# Tuning a minibinder against a cyanobacterial Rrf2 family regulator

The target is an Rrf2 family transcriptional regulator from Cyanobacteriota.

Target sequence: MMEISSKIKYTLLALLELTRYYEQEEFLQIEQIAVSQQIPDRYLGQLLMSLRRCGLVCSQRGVKGGYQLSKPPEEITLLEVLTCLEGAATQEYGELGEPLSMENMIIKEVWHEATKAALTVFGSYTLRGLYEKQQARQLLNPMYYI

Starting minibinder: GLDIREGETEDEWEERLYPRAMEAERMRDAGEISKEEYDRIWNEEEAKQFALLDKALAEELKQ

Predicted complex (target, then binder):
Amino acid sequence: MMEISSKIKYTLLALLELTRYYEQEEFLQIEQIAVSQQIPDRYLGQLLMSLRRCGLVCSQRGVKGGYQLSKPPEEITLLEVLTCLEGAATQEYGELGEPLSMENMIIKEVWHEATKAALTVFGSYTLRGLYEKQQARQLLNPMYYI
Amino acid sequence: GLDIREGETEDEWEERLYPRAMEAERMRDAGEISKEEYDRIWNEEEAKQFALLDKALAEELKQ
């Protein structure tokens, strides 16, 4: 099973908090998100900068300022979030000008197939869907989520 | 450091941590570089910053 990086984990936690308050149309302050989701402040600040650049969040200055999702959480897939975090950087196969060995080509084909399957799964989940799964689990087992 | 300094605005902090990305943004807005060049510069600088954050977090967990 692939490990979830700190960047991905903290980003999803922050986005789920923004999802919780999306219908209230309020901007959340960075401190609210950090405390609620136990995210290191320095990490969260740079994450929100990245999310704003890729268009997943918007920000507002001032006393009522903060962050909110830029579009409905039903329209934001986990795949879109992951693409934002990794940038447009795609590992390009076979562009080094050197031919790949037969074994390397076969191994890369297997990894490519697994990667495409993972991307399909990530594309099937939205922030709204993830949030609803979290809420449903809390309703079934409230003692584990105190 | 990576933290916002006392008295530093978010804009000043962003410029301090991402000077190349901020310059690239100004160049893109002026039409001097393409969106693709801007994205590449930003992604490179961002990757460096998050590598520093990951290292700092890993050191905190050892304590």

All structures and binding effects here are model predictions, and experiments might show something different.

## The binder's third helix and its neighbors

Step 1. It seems that L53→M, placed in the starting design, our first reference, is unfavorable to predicted binding. Binder L53 nestles against target R42, Y43 and Q46, whereas the methionine variant cannot be docked reliably. Both side chains are nonpolar, so leucine's compact, branched shape probably matters.

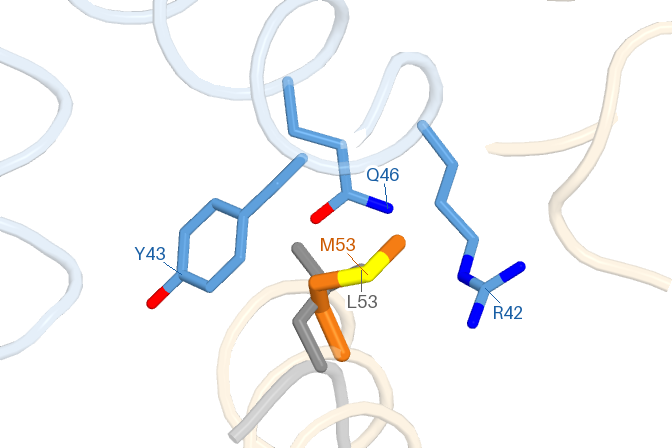
L53→M beside target R42, Y43 and Q46, with the old side chain gray, the new one orange and target residues blue. Only one of the repeated predictions is pictured each time, with dashes for its possible hydrogen bonds; only those that persist from model to model count as bonds in the text.

Step 2. A56→T, when placed in the reference, leaves predicted binding about where it was. Alanine and threonine alike only graze target R42, so the extra bulk and hydroxyl apparently have little to act on. The alanine stays.

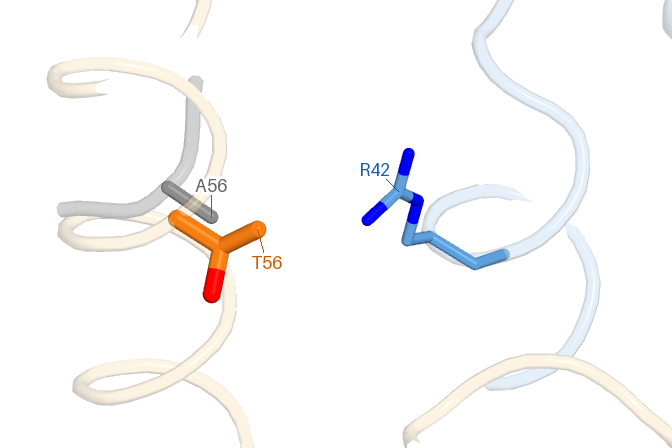
A56→T beside target R42.

Step 3. L2→T + Y38→D + F50→H is predicted to be very unfavorable for binding. Binder L2 and Y38 only brush the target, but F50 lies against target K7, Y43, Q46 and L47. The variant has no dependable binding mode. A smaller, more polar ring at 50 is a plausible cause, though it is not tested alone.

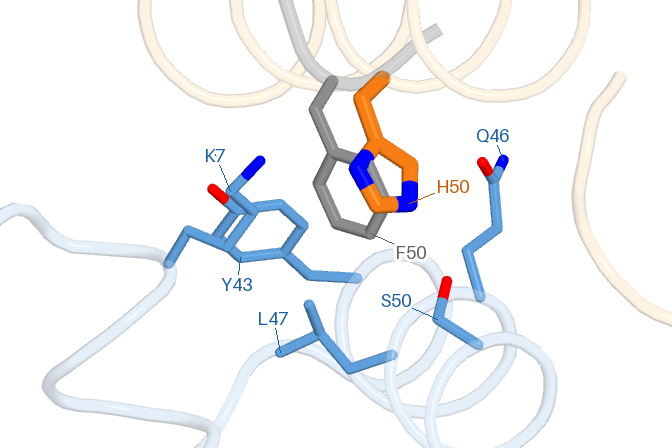
F50→H among target K7, Y43, Q46, L47 and S50.

Step 4. The binder is changed by D3→W + Q49→L + D54→M. What follows for predicted binding is severe impairment. In the reference, loop residue D3 forms a salt bridge with target R42, Q49 skims target Q46, and D54 hydrogen-bonds to target Y43. The nonpolar replacements cannot keep that salt bridge or hydrogen bond, which may be why the docking becomes uncertain.

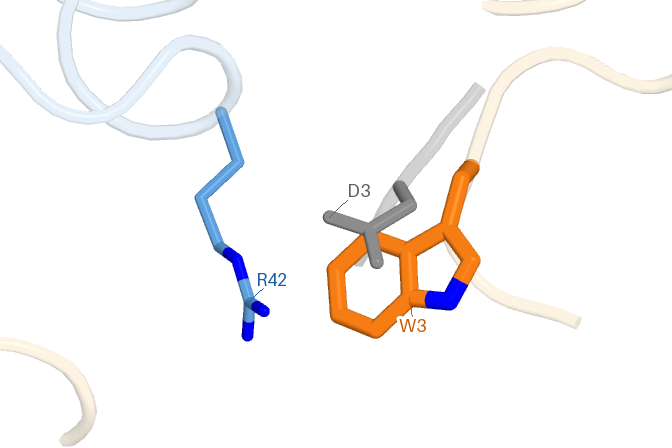
D3→W near target R42, with the variant laid onto the earlier design's pose.

## The first helix and nearby loops

Step 5. The binder bearing E14→T + L17→I + D39→L underperforms the reference in predicted binding. In the first helix, E14 pairs with target R52 and touches target M49, while L17 rests on target Q46. In the third, D39 pairs with target R53. The variant finds no convincing placement, perhaps because two salt bridges go at once.

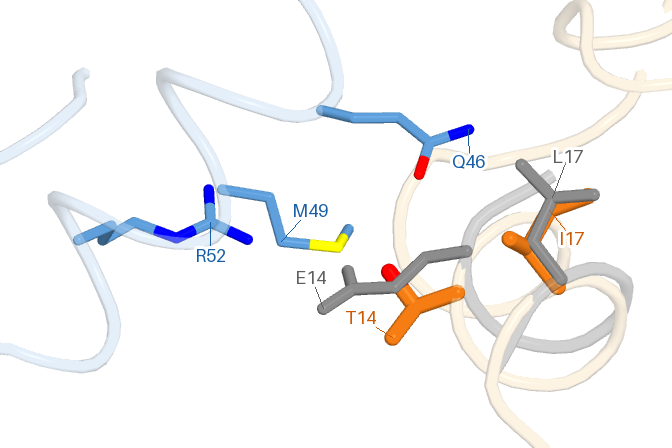
E14→T + L17→I near target Q46, M49 and R52.

Step 6. It seems that L2→Q + Y18→E, placed in the reference, is favorable to predicted binding. Loop residue 2 trades a faint contact with target Q46 for one with target R42. At loop position 18, glutamate keeps tyrosine's hydrogen bond to target Q46 and its packing with Q46 and M49.

The larger changes lie elsewhere. Binder T9 now meets target G62 and V63, and binder E10 meets target Q29, while binder D3 and W13 lose some packing. The gain may come from this reseating, and neither substitution can be credited alone. Both enter the reference.

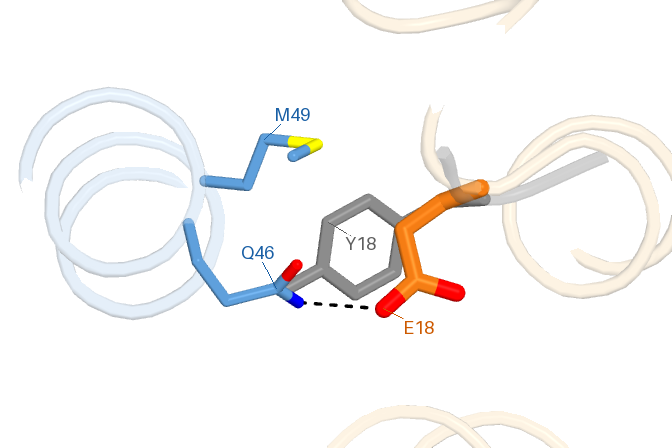
Y18→E beside target Q46 and M49, with the old binder laid onto the new pose.

## Around target Q46

Step 7. E18→S + F50→L, when placed in the reference, shifts predicted binding sharply for the worse. Serine still touches target M49 but loses the hydrogen bond to Q46. Leucine keeps target K7 and Q46 but gives up Y43 and L47. Both replacements seem too small, and a new contact between binder E10 and target Y67 does not compensate.

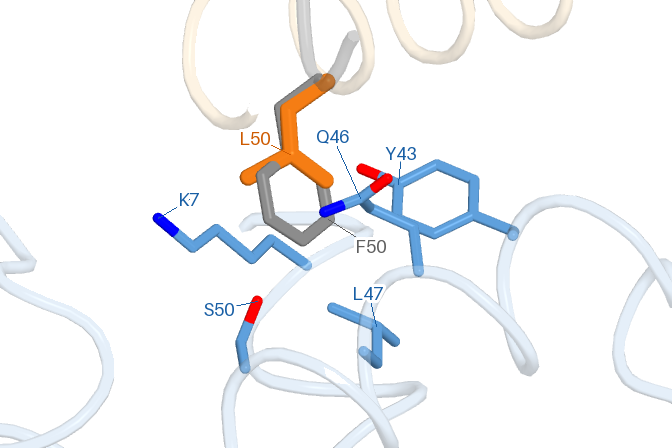
F50→L among target K7, Y43, Q46, L47 and S50.

Step 8. Q49→R is predicted to be strongly unfavorable for binding. In the current reference, this third-helix glutamine hydrogen-bonds to target R42 and leans on target Q46. Arginine keeps only the latter contact, and the binder moves, losing the T9 and E10 packing gained in step 6. Repulsion between the two arginines is a likely reason.

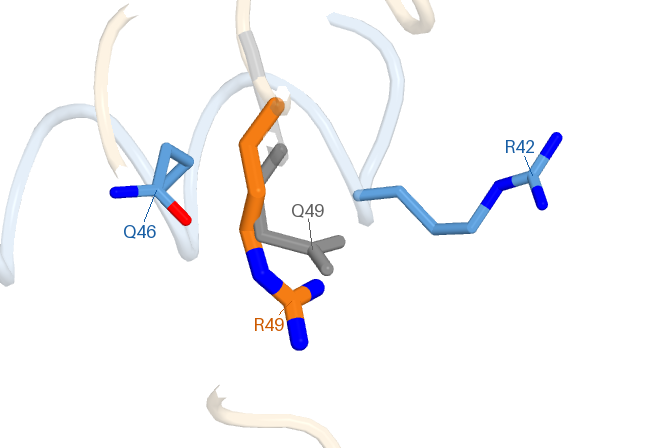
Q49→R beside target R42 and Q46.

Step 9. The binder is changed by E46→K. The predicted consequence for binding is a large impairment. Binder E46, in the third helix, hydrogen-bonds to target S50, and with lysine no trustworthy complex emerges. Lysine cannot accept that bond, and its positive charge probably sits poorly near target R53.

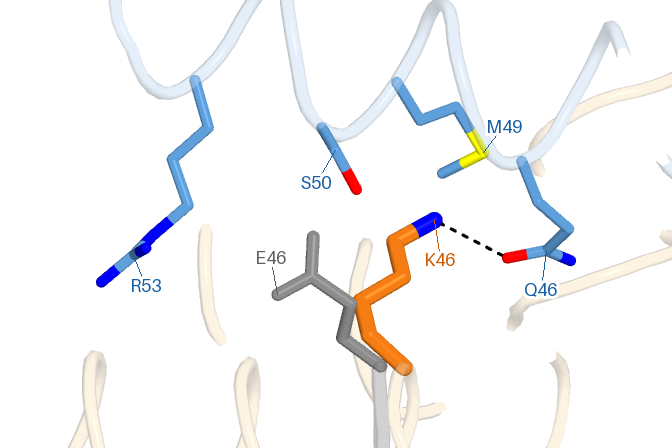
E46→K near target Q46, M49, S50 and R53.

## Across the binding face

Step 10. The binder bearing E10→V + F50→D + L57→V falls far below the reference in predicted binding. First-helix E10 touches target Q29 and I30 and hydrogen-bonds to the I30 backbone, which valine's side chain cannot do. Aspartate replaces the ring at 50 with a charge, and valine shortens L57, which lies against target Y10. Any of these could explain the lack of a reliable pose.

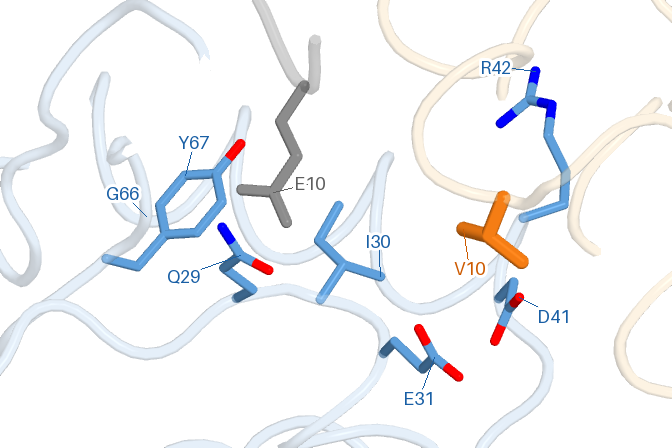
E10→V near target Q29, I30, E31 and Y67, with the variant laid onto the earlier design's pose.

Step 11. It seems that E18→R, placed in the reference, is highly unfavorable to predicted binding. Glutamate engages target Q46 and M49, but arginine holds no lasting contact. The binder shifts: its E10 leaves target Q29 for a salt bridge with R42, and its T9 leaves target G62 and V63. A long, positive side chain appears ill suited to this arginine-rich surface.

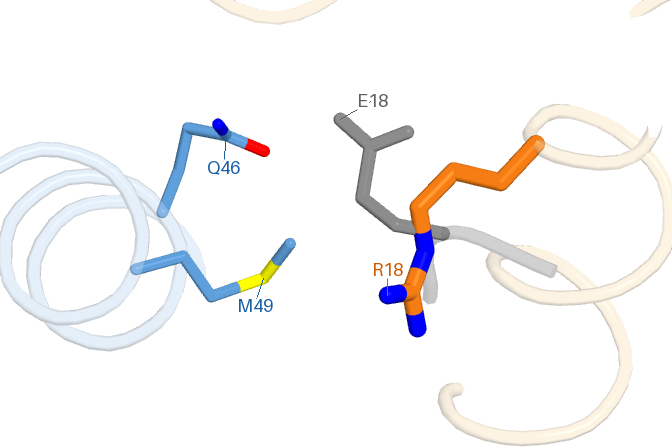
E18→R near target Q46 and M49.

Step 12. E14→M + F50→Y + D54→I, when placed in the reference, shifts predicted binding steeply downward. Methionine forfeits E14's salt bridge to target R52 and hydrogen bond to target Y67, and isoleucine forfeits D54's hydrogen bond to target Y43. Tyrosine adds a hydroxyl to the well-packed ring at 50. The model cannot place this variant with confidence, and the three effects cannot be separated.

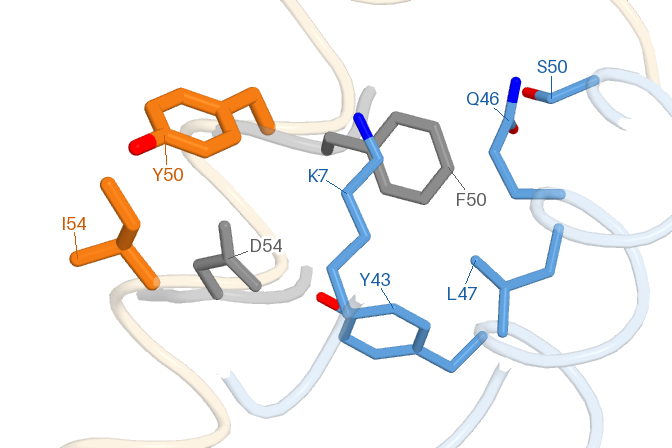
F50→Y + D54→I near target K7, Y43, Q46 and L47, with the variant laid onto the earlier design's pose.

## Target Q29, I30 and the adjoining surface

Step 13. E10→N is predicted to be favorable for binding. Asparagine preserves the contacts with target Q29 and I30, including the hydrogen bond to the I30 backbone, and adds packing against target Y67. A shorter, neutral amide probably fits this spot better, and it removes a negative charge near target E31. N10 joins the reference.

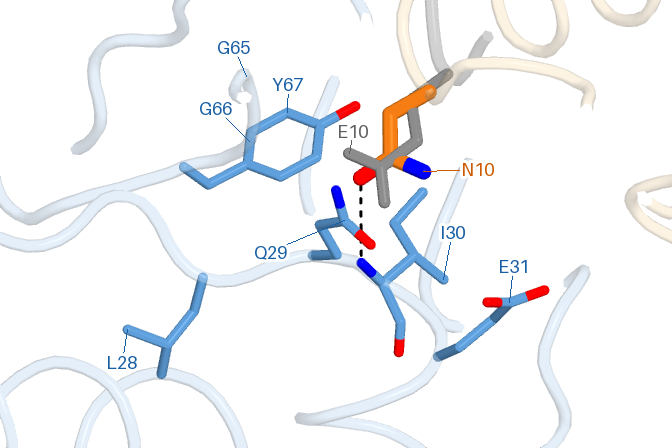
E10→N among target Q29, I30, E31, G66 and Y67.

Step 14. The binder is changed by E8→D + E18→Y + M22→L. What follows for predicted binding is enhancement. The restored Y18 keeps the contacts with target Q46 and M49 and adds hydrogen bonds to target R42 and the Q46 backbone. Loop residue D8 just reaches target Q29, where E8 had no stable partner. In the second helix, L22 grazes target M49 and R52 as methionine did.

Elsewhere, binder I4 settles against target I30 and D41, binder N10 trades its contacts with target I30 for a backbone hydrogen bond to Q29, and binder Q2 loses a hydrogen bond to target R42. Tyrosine's extra bonds may contribute, but the credit belongs to the set, and all three substitutions are carried forward. The return of Y18 also cautions against crediting step 6 to glutamate.

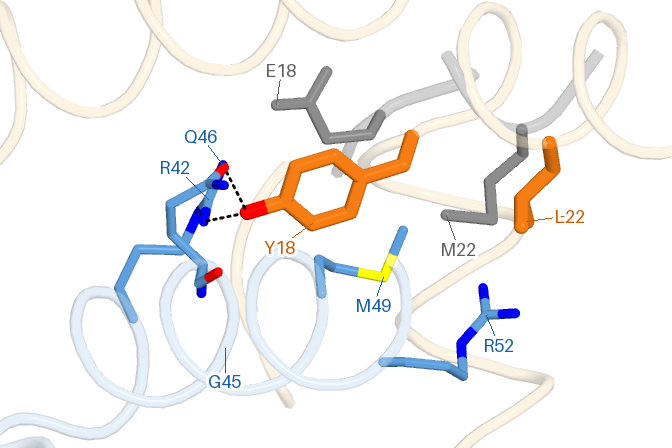
E18→Y + M22→L near target R42, G45, Q46, M49 and R52.

Step 15. The binder bearing L22→E does much worse than the reference in predicted binding. Glutamate loses leucine's light touch on target M49 and R52, which hardly explains so large a drop. Binder I4 also leaves target I30, and T9 leaves target G62 and V63, so a nonpolar residue at 22 may help keep the whole binder seated.

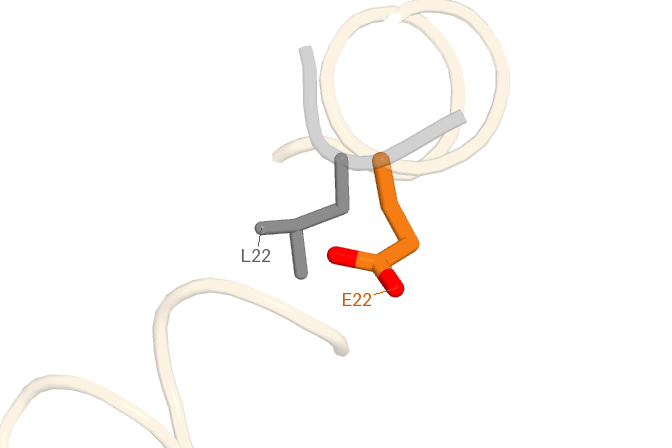
L22→E, with the old binder laid onto the new pose and no target residue close enough to be drawn.

Step 16. It seems that I4→E, placed in the reference, is very unfavorable to predicted binding. Isoleucine anchors its loop against target I30 and D41, while glutamate only skims target E31. Binder N10 also loses hydrogen bonds to target Q29 and G66. An acid between two target acids is probably repelled, loosening the neighboring contacts.

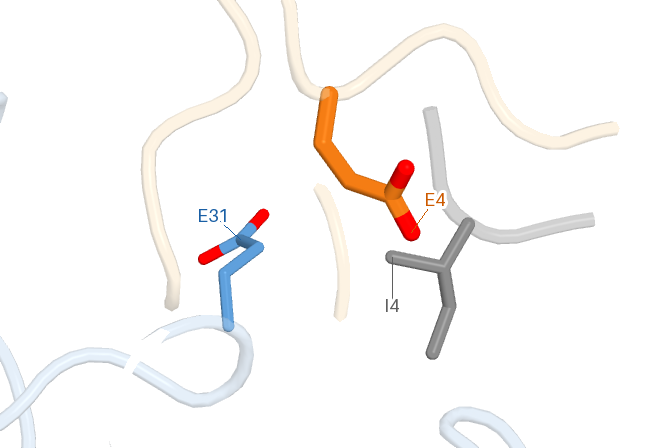
I4→E near target E31, with the old binder laid onto the new pose.

## The target helix from R42 to R53

Step 17. E6→T + N43→L + F50→L, when placed in the reference, shifts predicted binding strongly for the worse. Threonine removes a loop charge close to the like-charged target E31, which should help. However, L43 merely touches target R53, where N43 made a hydrogen bond, and L50 retains only a glancing contact with target Q46.

Binder N10 and E14 gain hydrogen bonds to target S59, but L17 and Y18 lose contacts with target R42. As in step 7, leucine seems unable to cover the surface that phenylalanine does, though again it is not the only change.

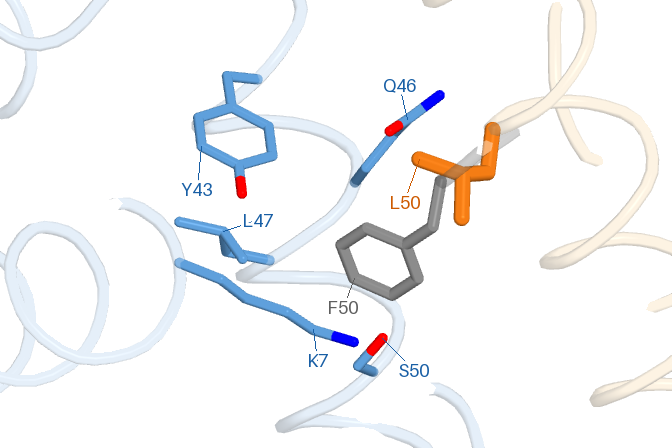
F50→L near target K7, Y43, Q46, L47 and S50.

Step 18. L53→D is predicted to be highly unfavorable for binding. Aspartate still touches target R42 and Q46 and even gains a hydrogen bond to Q46, but it loses target Y43. Binder L17 and Y18 also lose contacts with target R42. Together with step 1, this suggests that the site needs leucine's shape as well as its nonpolar character.

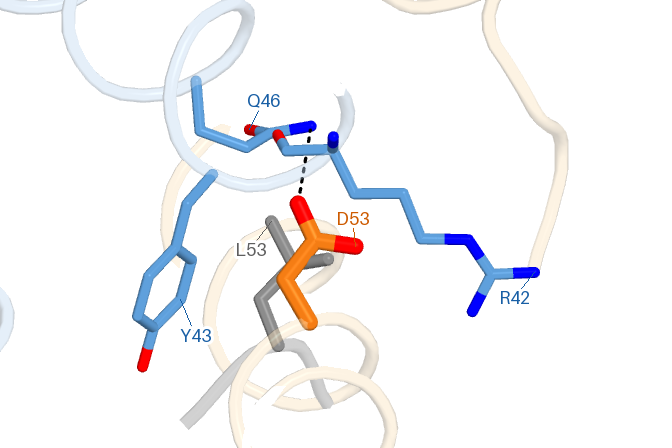
L53→D beside target R42, Y43 and Q46.

Step 19. The binder is changed by Y18→V. The predicted result for binding is a major impairment. Valine keeps only the contact with target M49, losing every hydrogen bond to target R42 and Q46. Binder N10 and W13 lose contacts too. Like serine and arginine, valine fails to engage target Q46, which tyrosine and glutamate both do, so that interaction probably matters most here.

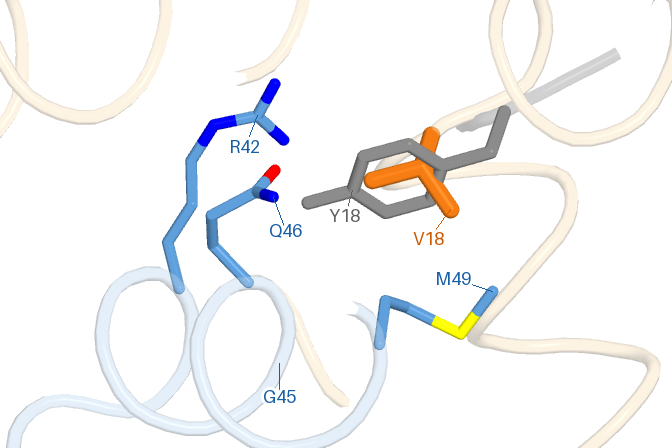
Y18→V near target R42, G45, Q46 and M49.

## What the target wants from a binder

The best design is the reference from step 14, which carries L2→Q + E8→D + E10→N + M22→L, with position 18 back at tyrosine. It is predicted to bind far better than the start, with a confidently modelled interface.

Final minibinder: GQDIREGDTNDEWEERLYPRALEAERMRDAGEISKEEYDRIWNEEEAKQFALLDKALAEELKQ

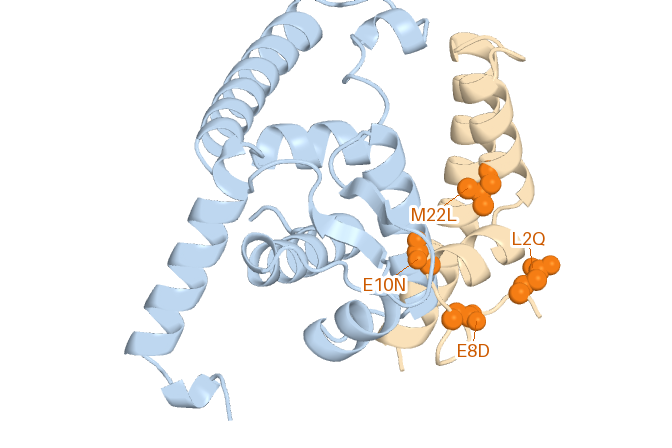
The final complex, with the target pale blue, the binder pale orange and side chains that differ from the start as orange spheres.

The predictions favor close nonpolar packing around target Y43 and Q46, supplied by leucine at binder 53 and phenylalanine at 50, although 50 was only changed alongside other positions. At 18 they favor a side chain that hydrogen-bonds to target Q46 while touching M49, and tyrosine also reaches R42. Toward target Q29, I30 and Y67, they favor isoleucine at 4 and a small, neutral amide at 10. Position 22 does best nonpolar despite its slight contact, while 56 tolerates threonine.

Polar partners surround this packing. Binder Q49 bonds to target R42, and binder E46 to target S50 and R53, and both resist a change to positive charge. The final model also pairs binder D11 and E15 with target R61, E14 and E25 with target R52, D39 and N43 with target R53, and D54 with target Y43, though none of these is tested alone.

The predictions argue against positive charges at binder 18, 46 and 49, against acids at 4, 22 and 53, and against shrinking the side chains at 18 and 50 so far that they lose their reach.